The surface covered by the binder is a mostly nonpolar patch on glutaredoxin-dependent peroxiredoxin, with charged groups scattered around it. Loops, helices and strands all contribute: an exposed phenylalanine lies in a loop, alanines line a neighboring helix, and an arginine sits on a strand to one side. Peroxiredoxins are enzymes that break down peroxides. Every structure and every outcome described here was computed by a prediction model; nothing was measured in an assay, and whether any of these designs really binds is unknown.

Target sequence: MPIKVGDALPDVKVFEGTPGGEVKLRDLFAGKKGVIVAVPGAFTPGCSKTHLPGYVQNFDKFKAAGADIVACLATNDPFVMSAWGEAQGATGKVRMLSDMNAEATKAFDLGMDAMGLTRAQRYSMVIQDNVVKALNLQANPGEMTCSLADPTLEQVAKL

Starting binder sequence: GEEEEEEEEEERFARLMRRIVKIFRKLARKYARNYNRSSRREMRREFRREVRELFEEEGLELDEEYLEELERVLEAFVRRYREALQ

Modelled complex:
Amino acid sequence: MPIKVGDALPDVKVFEGTPGGEVKLRDLFAGKKGVIVAVPGAFTPGCSKTHLPGYVQNFDKFKAAGADIVACLATNDPFVMSAWGEAQGATGKVRMLSDMNAEATKAFDLGMDAMGLTRAQRYSMVIQDNVVKALNLQANPGEMTCSLADPTLEQVAKL
Amino acid sequence: GEEEEEEEEEERFARLMRRIVKIFRKLARKYARNYNRSSRREMRREFRREVRELFEEEGLELDEEYLEELERVLEAFVRRYREALQ
């Protein structure tokens, strides 16, 4: 069963910066309001031109709406994620989280499996104190509508 | 329809990105230990050539702005690779 509104975040770890930079999702969002935007692949055209830039450009608005954390998640390795984030201007704004072992993606049950590889689906998730408050899952991974920054920001602002 | 074509195009780009990551790693191994203005220029030329060839193989158009973004990712990747070696 895919994770849903009202569920607690699972006790999973992701990576930030390097393979040694473990981050537990529950620790990251404990007592905090925030967003995870998940993408099927770092630096792909759609992710780079539309999806991630919206969160980077609106980062100050997310903070003003009470978001403590804005994070991007993908199953790329942490070196790829950090390099992509730097190229996108995310440093100091959007946390670039590597789910390289697909632990979070599999626990959310929000993955896509092809050729023995797991990639994240495209979604945004609003979280408050480790509880899912909104989940905006795209009907297909190439579509960018409900998971864009503007609709997600509206949900954050209403909490 | 259009939705199915968008999914197929996204998967094609995802496969292409995996090949691009292999290029990142190859160039990082080749250039990380002697990383200066001259070798960076050479690395970028080699990268652009390989990516253009890759897009031509797939029959895809390569936007210059997108290629410039990939170069920025490459340089950041190689910098972080160098840091991890130390």

The starting binder was a helical protein of 86 residues that met the target with its first and third helices. On helix 1, Met17, Ile20, Val21 and Phe24 gathered around target Phe43, while Phe13 lay against target Pro45. Near the ends of this stretch, binder Glu10 paired with target Arg122 and binder Arg25 with target Asp77. On helix 3, Tyr66 and Leu70 also approached Phe43, and Val73, Ala76, Phe77 and Ala84 lay along the target helices containing Phe79, Ala83 and Ala87. Binder Arg79 and Arg80 formed salt bridges with target Glu86. Each mutant below was built on the best design so far and compared with it.

The edit Leu70 to Ile, in helix 3, left predicted binding about unchanged, and the starting design was kept. Leu70 had rested against target Phe43; Ile70 made only slight contact with it, and binder Arg72 lost its contact with target Ala87. Both side chains are nonpolar and similar in size, which may be why the swap mattered so little.

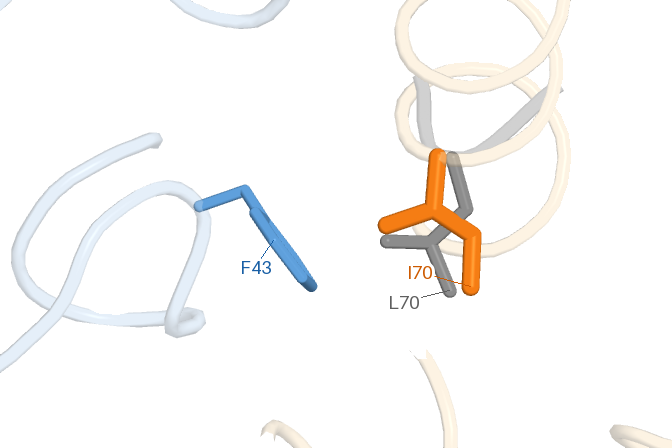
Leu70 to Ile, with the old side chain in gray, the new one in orange and target Phe43 in blue. In every panel, a dashed line is a polar contact in that particular model; some don't hold up in repeat predictions, and the text doesn't count them.

Tyr66 to Leu, one helical turn earlier on the same helix, ranked far worse than the best design so far and was not carried forward. Tyr66 had hydrogen-bonded to the backbone of target Phe43 and lain against target Pro45. Leu66 kept only a light touch on Phe43, and binder Ile20 lost its own contact with that residue. Leucine has no hydroxyl and cannot make the side-chain hydrogen bond, a likely reason for the large predicted loss.

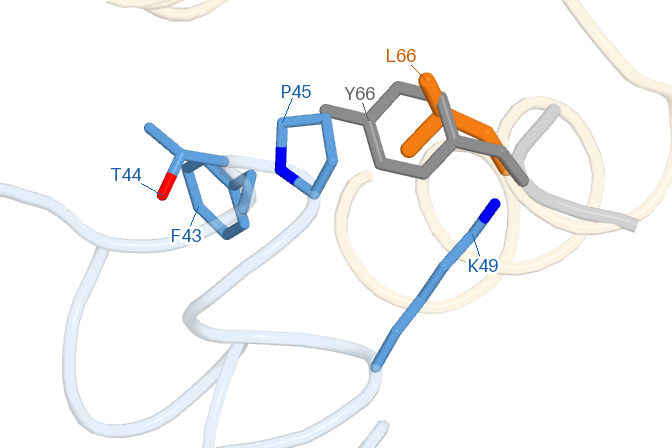
Tyr66 to Leu, shown with target Phe43, Thr44, Pro45 and Lys49.

With Glu10 to Asn, near the start of helix 1, the mutant ranked about level with the best design so far, which stayed in place. Glu10 had formed a salt bridge with target Arg122 and touched target Gly142. Asn10 is uncharged; it lost both contacts and came only loosely near target Arg119. The salt bridge therefore seems to have added little to the prediction.

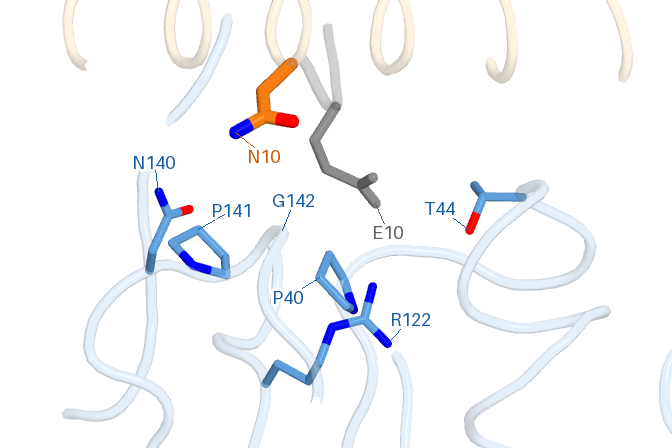
Glu10 to Asn, shown with target Pro40, Thr44, Arg122, Asn140, Pro141 and Gly142.

Arg25 to Tyr, toward the far end of the helix 1 contact surface, was predicted to improve binding, and this mutant became the best design so far. The salt bridge between Arg25 and target Asp77 gave way to a hydrogen bond from Tyr25 to the same aspartate. Binder Arg72 lost its contact with target Ala87, so the listed contacts do not fully account for the gain. One possible reason is that tyrosine kept a polar link to Asp77 while placing an aromatic ring, rather than a full charge, at the interface.

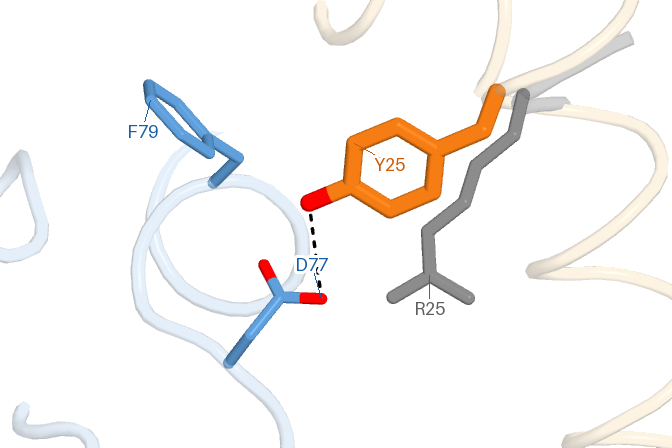
Arg25 to Tyr, shown with target Asp77 and Phe79.

Leu70 to Val, now alongside Tyr25, gave no clear change in predicted binding, and the design with leucine was retained. Val70 stayed against target Phe43, as Leu70 had. Valine is smaller but equally nonpolar, so this spot appears to accept some variation in size as long as the side chain remains greasy.

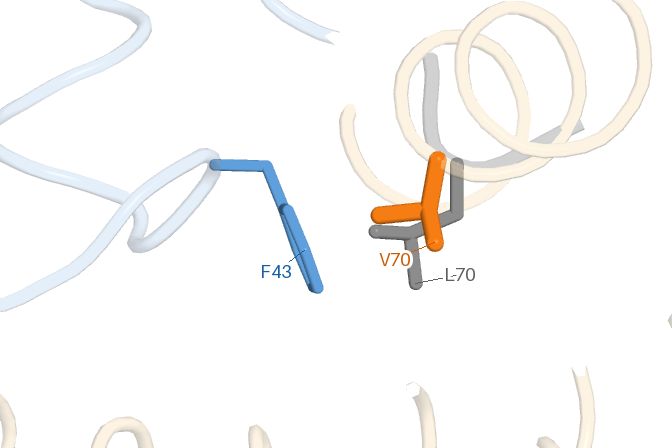
Leu70 to Val, shown with target Phe43.

Phe13 to Trp, on helix 1, ranked about the same as the best design so far and was not adopted. Both aromatic side chains lay against target Pro45, and binder Glu6 picked up a hydrogen bond to target Asn140. Since one large aromatic ring replaced another against the same proline, a similar prediction is unsurprising; the added hydrogen bond brought no visible benefit.

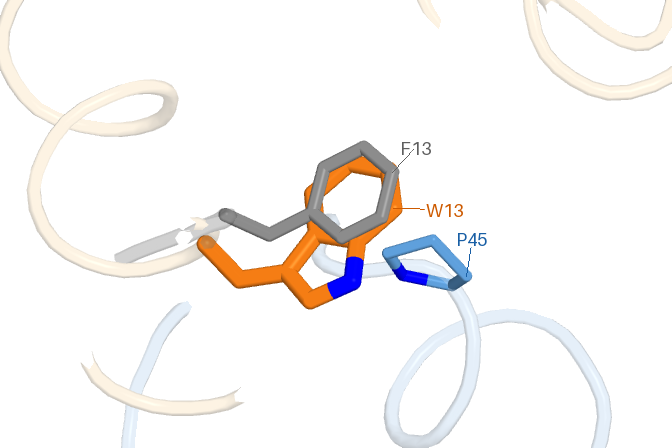
Phe13 to Trp, shown with target Pro45.

Replacing a charged residue with a nonpolar one, Arg80 to Leu near the end of helix 3, left predicted binding essentially where it was, and Arg80 stayed. The arginine had touched target Ser82 and formed a salt bridge with target Glu86. Leu80 gave up the salt bridge, remained against Ser82 and gained contact with target Ala83. The new nonpolar contact may have roughly offset the lost charge pairing.

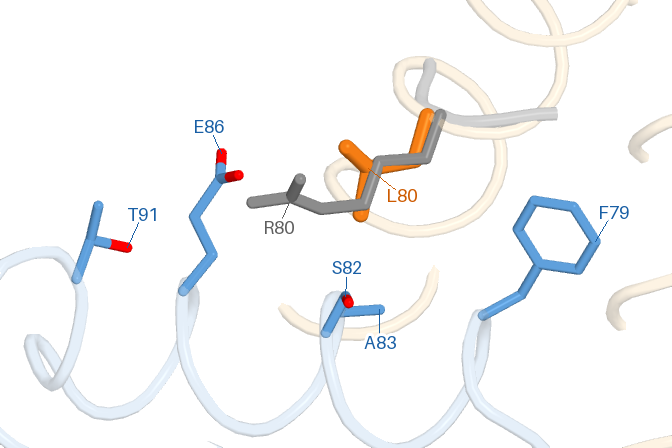
Arg80 to Leu, shown with target Phe79, Ser82, Ala83, Glu86 and Thr91.

Ala14 to Asp, on helix 1, was predicted to bind about as well as the best design so far, which did not change. Ala14 had only grazed target Arg119, whereas Asp14 formed a salt bridge with it. The opposite charges suit each other, yet this pairing alone was apparently not enough to raise the ranking.

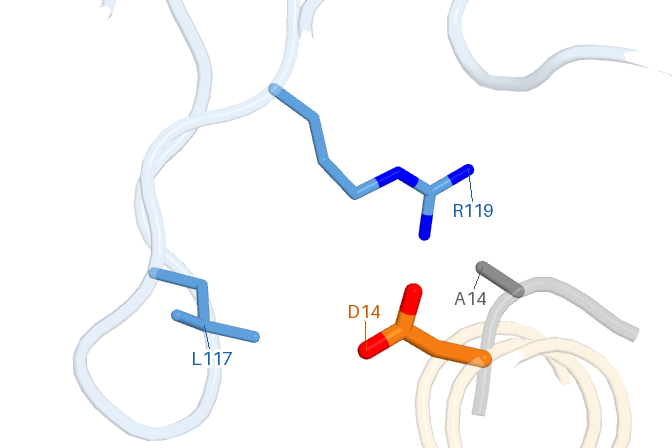
Ala14 to Asp, shown with target Leu117 and Arg119.

Glu6 to Asp, close to the binder's N-terminus, made no clear difference to predicted binding, and Glu6 was kept. Neither side chain held a steady contact with the target. The edit also preserved the negative charge, so there was little at this position for the prediction to respond to.

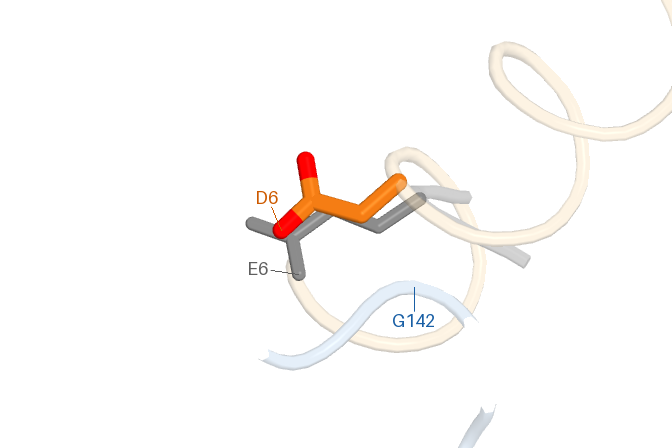
Glu6 to Asp, shown with target Gly142.

Glu10 to Asp ranked level with the best design so far, so glutamate remained at position 10. In this background Glu10 had made only weak contact with target Arg119, Arg122 and Gly142; Asp10 formed a salt bridge with Arg119. As with the asparagine edit here, a change in charge pairing had little predicted effect, which suggests that this edge of the interface carries little weight.

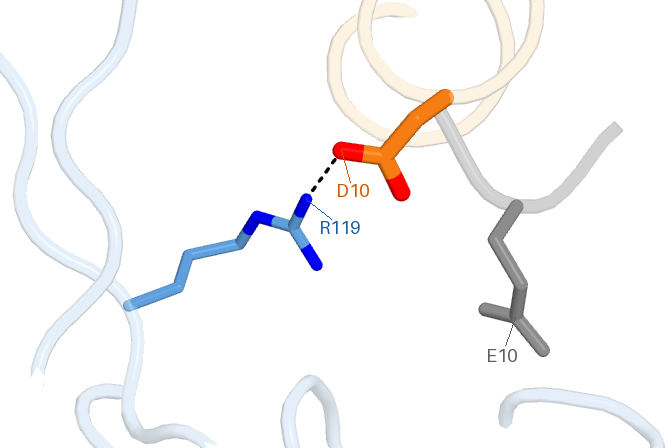
Glu10 to Asp, with the old binder laid onto the new pose and target Arg119 shown.

The next mutant combined three helix 1 edits, Glu6 to His, Glu10 to Leu and Met17 to Phe, and its predicted binding was about unchanged. It was not carried forward. His6 came lightly near target Asn140, and Leu10 had no steady contact. Phe17 remained against target Phe43, exchanging contact with target Gly41 for contact with target Thr44 and Pro45, while binder Phe13 lost its place against Pro45. The larger Phe17 may simply have taken over surface that Phe13 had covered, but the combined result cannot separate the effects of the three edits.

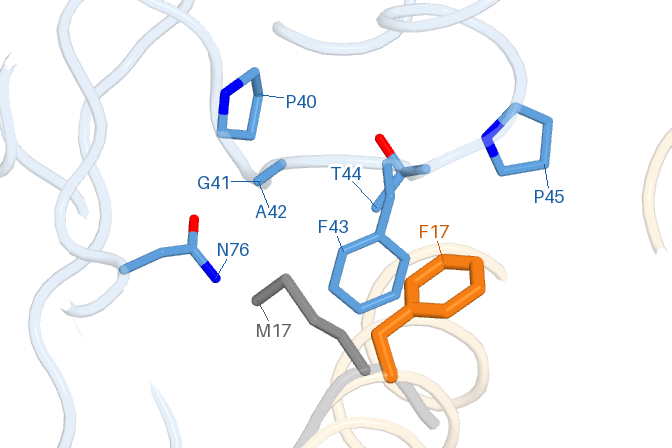
Met17 to Phe, shown with target Pro40, Gly41, Ala42, Phe43, Thr44, Pro45 and Asn76.

Ile20 to Tyr, in the middle of helix 1, was predicted to weaken binding, so isoleucine stayed. Tyr20 still lay against target Phe43, but neighboring binder Val21 lost its contact with that phenylalanine. Tyrosine is much bulkier than isoleucine, and its extra size probably disturbed the nonpolar cluster around Phe43.

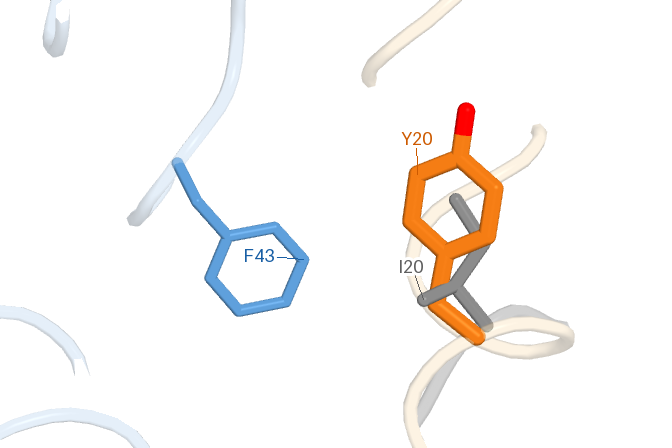
Ile20 to Tyr, shown with target Phe43.

Ala14 to Glu ranked better than the best design so far and replaced it, adding Glu14 to the Tyr25 already present. Alanine had only skimmed target Arg119. Glu14 formed a salt bridge with that arginine and also lay against target Ala114 and Met115. Nearby, binder Glu11 gained contact with Met115, and binder Arg18 gained a hydrogen bond to the backbone of Ala114. Asp14 had made the same salt bridge without a predicted gain, so the longer glutamate may have helped through its additional contacts along the strand and loop.

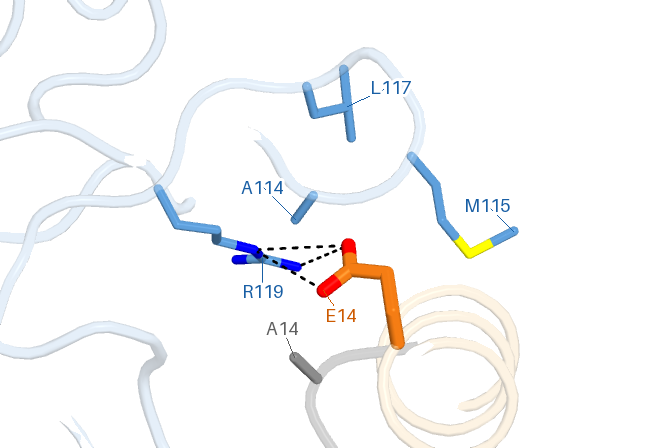
Ala14 to Glu, shown with target Ala114, Met115, Leu117 and Arg119.

Val21 to Thr, on helix 1, was predicted to impair binding and was left out. Val21 had rested firmly against target Phe43 and Val80; Thr21 made only faint contact with those residues and with target Asp77. Elsewhere, binder Glu14 lost its contact with target Met115, and binder Arg18 lost its hydrogen bonds to the backbone of target Ala114 and Met115. Threonine is close to valine in size but carries a polar hydroxyl, which is probably a poor match for these nonpolar neighbors.

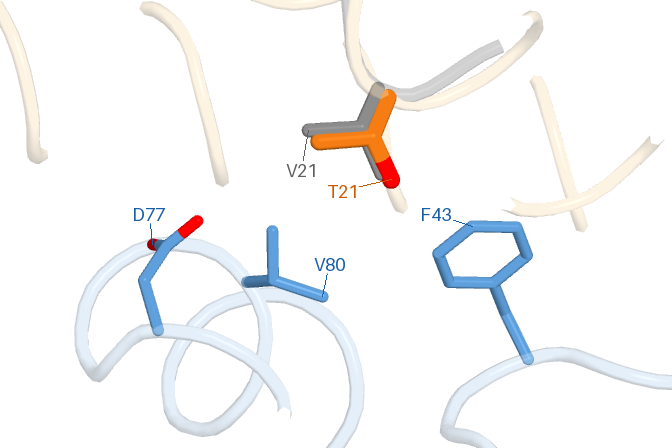
Val21 to Thr, shown with target Phe43, Asp77 and Val80.

Another triple mutant joined Phe13 to Met on helix 1, Ala32 to Leu in a loop and Glu69 to Leu on helix 3. Together these edits were predicted to strengthen binding, and the mutant became the best design so far. Met13 kept contact with target Pro45 but no longer reached target Thr44. Position 32 had no steady target contact before or after the edit. Glu69 had hydrogen-bonded to target Ser48 and Gln88; Leu69 lost those bonds and made only loose contact with Ser48, Ala87 and Gln88. Binder Tyr81 also gained contact with target Phe79. The contacts at the edited positions did not grow, so they do not explain the improvement, and it cannot be assigned to any one of the three edits.

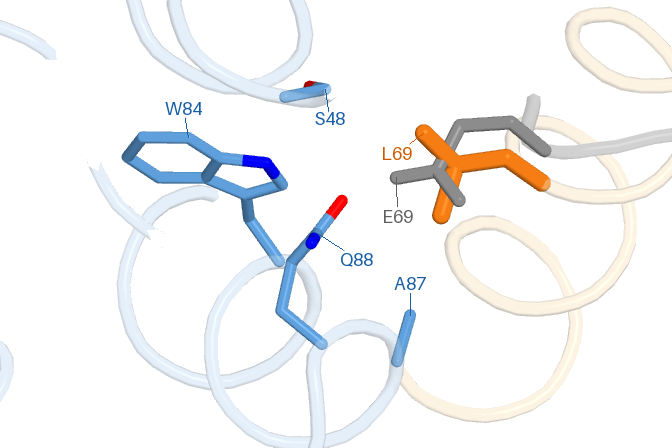
Glu69 to Leu, shown with target Ser48, Trp84, Ala87 and Gln88.

Built on that design, a mutant with Met17 to His, Arg18 to Gln and Val21 to Ile, all on helix 1, showed no clear change in predicted binding and was not kept. His17 stayed near target Phe43 and gained hydrogen bonds to the backbone of target Ala42 and to target Asn76 and Arg119. Gln18 still touched target Leu117, but it lost the hydrogen bonds that Arg18 had made to the backbone of Ala114 and Met115, along with the nearby like charge of Arg119. Ile21 held the same contacts with Phe43 and Val80 as valine. Gains and losses may have balanced, though the separate effects remain unknown.

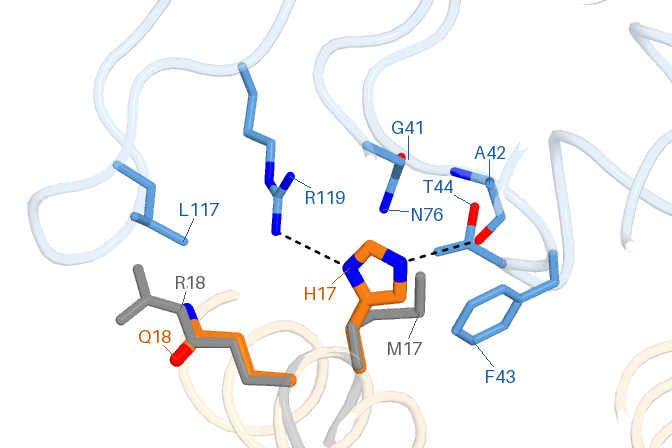
Met17 to His and Arg18 to Gln, shown with target Gly41, Ala42, Phe43, Thr44, Asn76, Leu117 and Arg119.

Arg80 to Leu, the same helix 3 edit seen earlier but now in the improved background, again ranked about even with the best design so far, and arginine was retained. Leu80 once more exchanged the salt bridge to target Glu86 for contact with target Ala83 while remaining against target Ser82. The repeated result fits a rough trade between charge pairing and nonpolar contact.

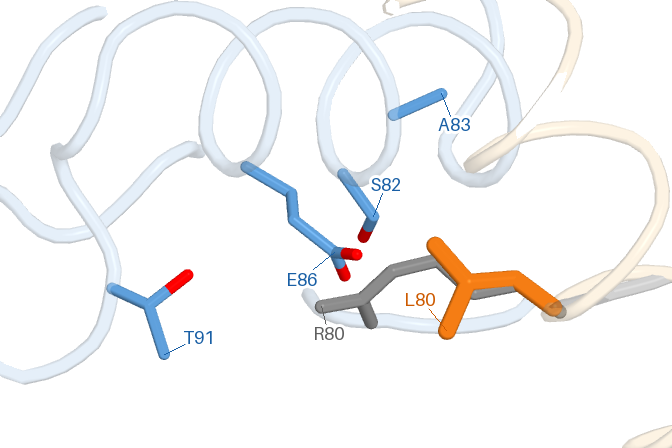
Arg80 to Leu in the later background, shown with target Ser82, Ala83, Glu86 and Thr91.

The best design overall was therefore the one carrying Phe13 to Met, Ala14 to Glu, Arg25 to Tyr, Ala32 to Leu and Glu69 to Leu. It ranked far better than the starting design, and the model was confident in its predicted interface.

Best design sequence: GEEEEEEEEEERMERLMRRIVKIFYKLARKYLRNYNRSSRREMRREFRREVRELFEEEGLELDEEYLELLERVLEAFVRRYREALQ

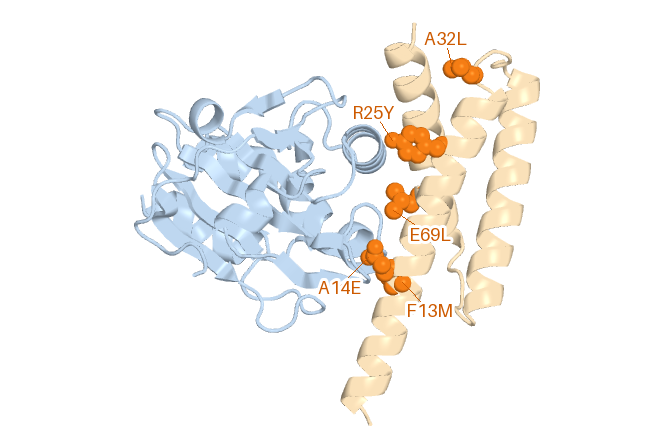
The whole complex, with the target in pale blue, the binder in pale orange and the side chains that differ from the start as orange spheres.

Taken together, the predictions favor a binder that surrounds target Phe43 with nonpolar side chains from two helices. At binder position 21, valine was preferred to threonine, and isoleucine was tolerated as part of a combined mutant. Position 20 favored isoleucine over the bulkier tyrosine. Position 70 accepted leucine, isoleucine or valine. Met17 also belongs to this cluster, but its replacements occurred only in combined mutants, so its own needs are less certain. Tyr66 stood out: the predictions favor keeping its hydroxyl, which can bond to the backbone of Phe43, alongside its contact with Pro45.

Around this center, reach and charge mattered in particular places. Glutamate at position 14 suited target Arg119 and the neighboring Ala114 and Met115, whereas the shorter aspartate brought no clear gain. Tyrosine at position 25 was favored over arginine beside target Asp77. Position 80 accepted either arginine or leucine, and changes at positions 6 and 10 had little predicted effect. Position 13 tolerated large nonpolar side chains against Pro45; methionine there, and leucine at positions 32 and 69, came with an improvement, but only together. Val73, Ala76, Phe77 and Ala84 line the helix 3 side of the interface and were never varied, so their importance is inferred from contacts alone.

What the predictions advise against is removing the tyrosine hydroxyl at position 66, placing a polar side chain at position 21, or crowding position 20. They also give little reason to expect that an added salt bridge will help by itself: those gained by aspartate at positions 10 and 14 left the ranking about where it was.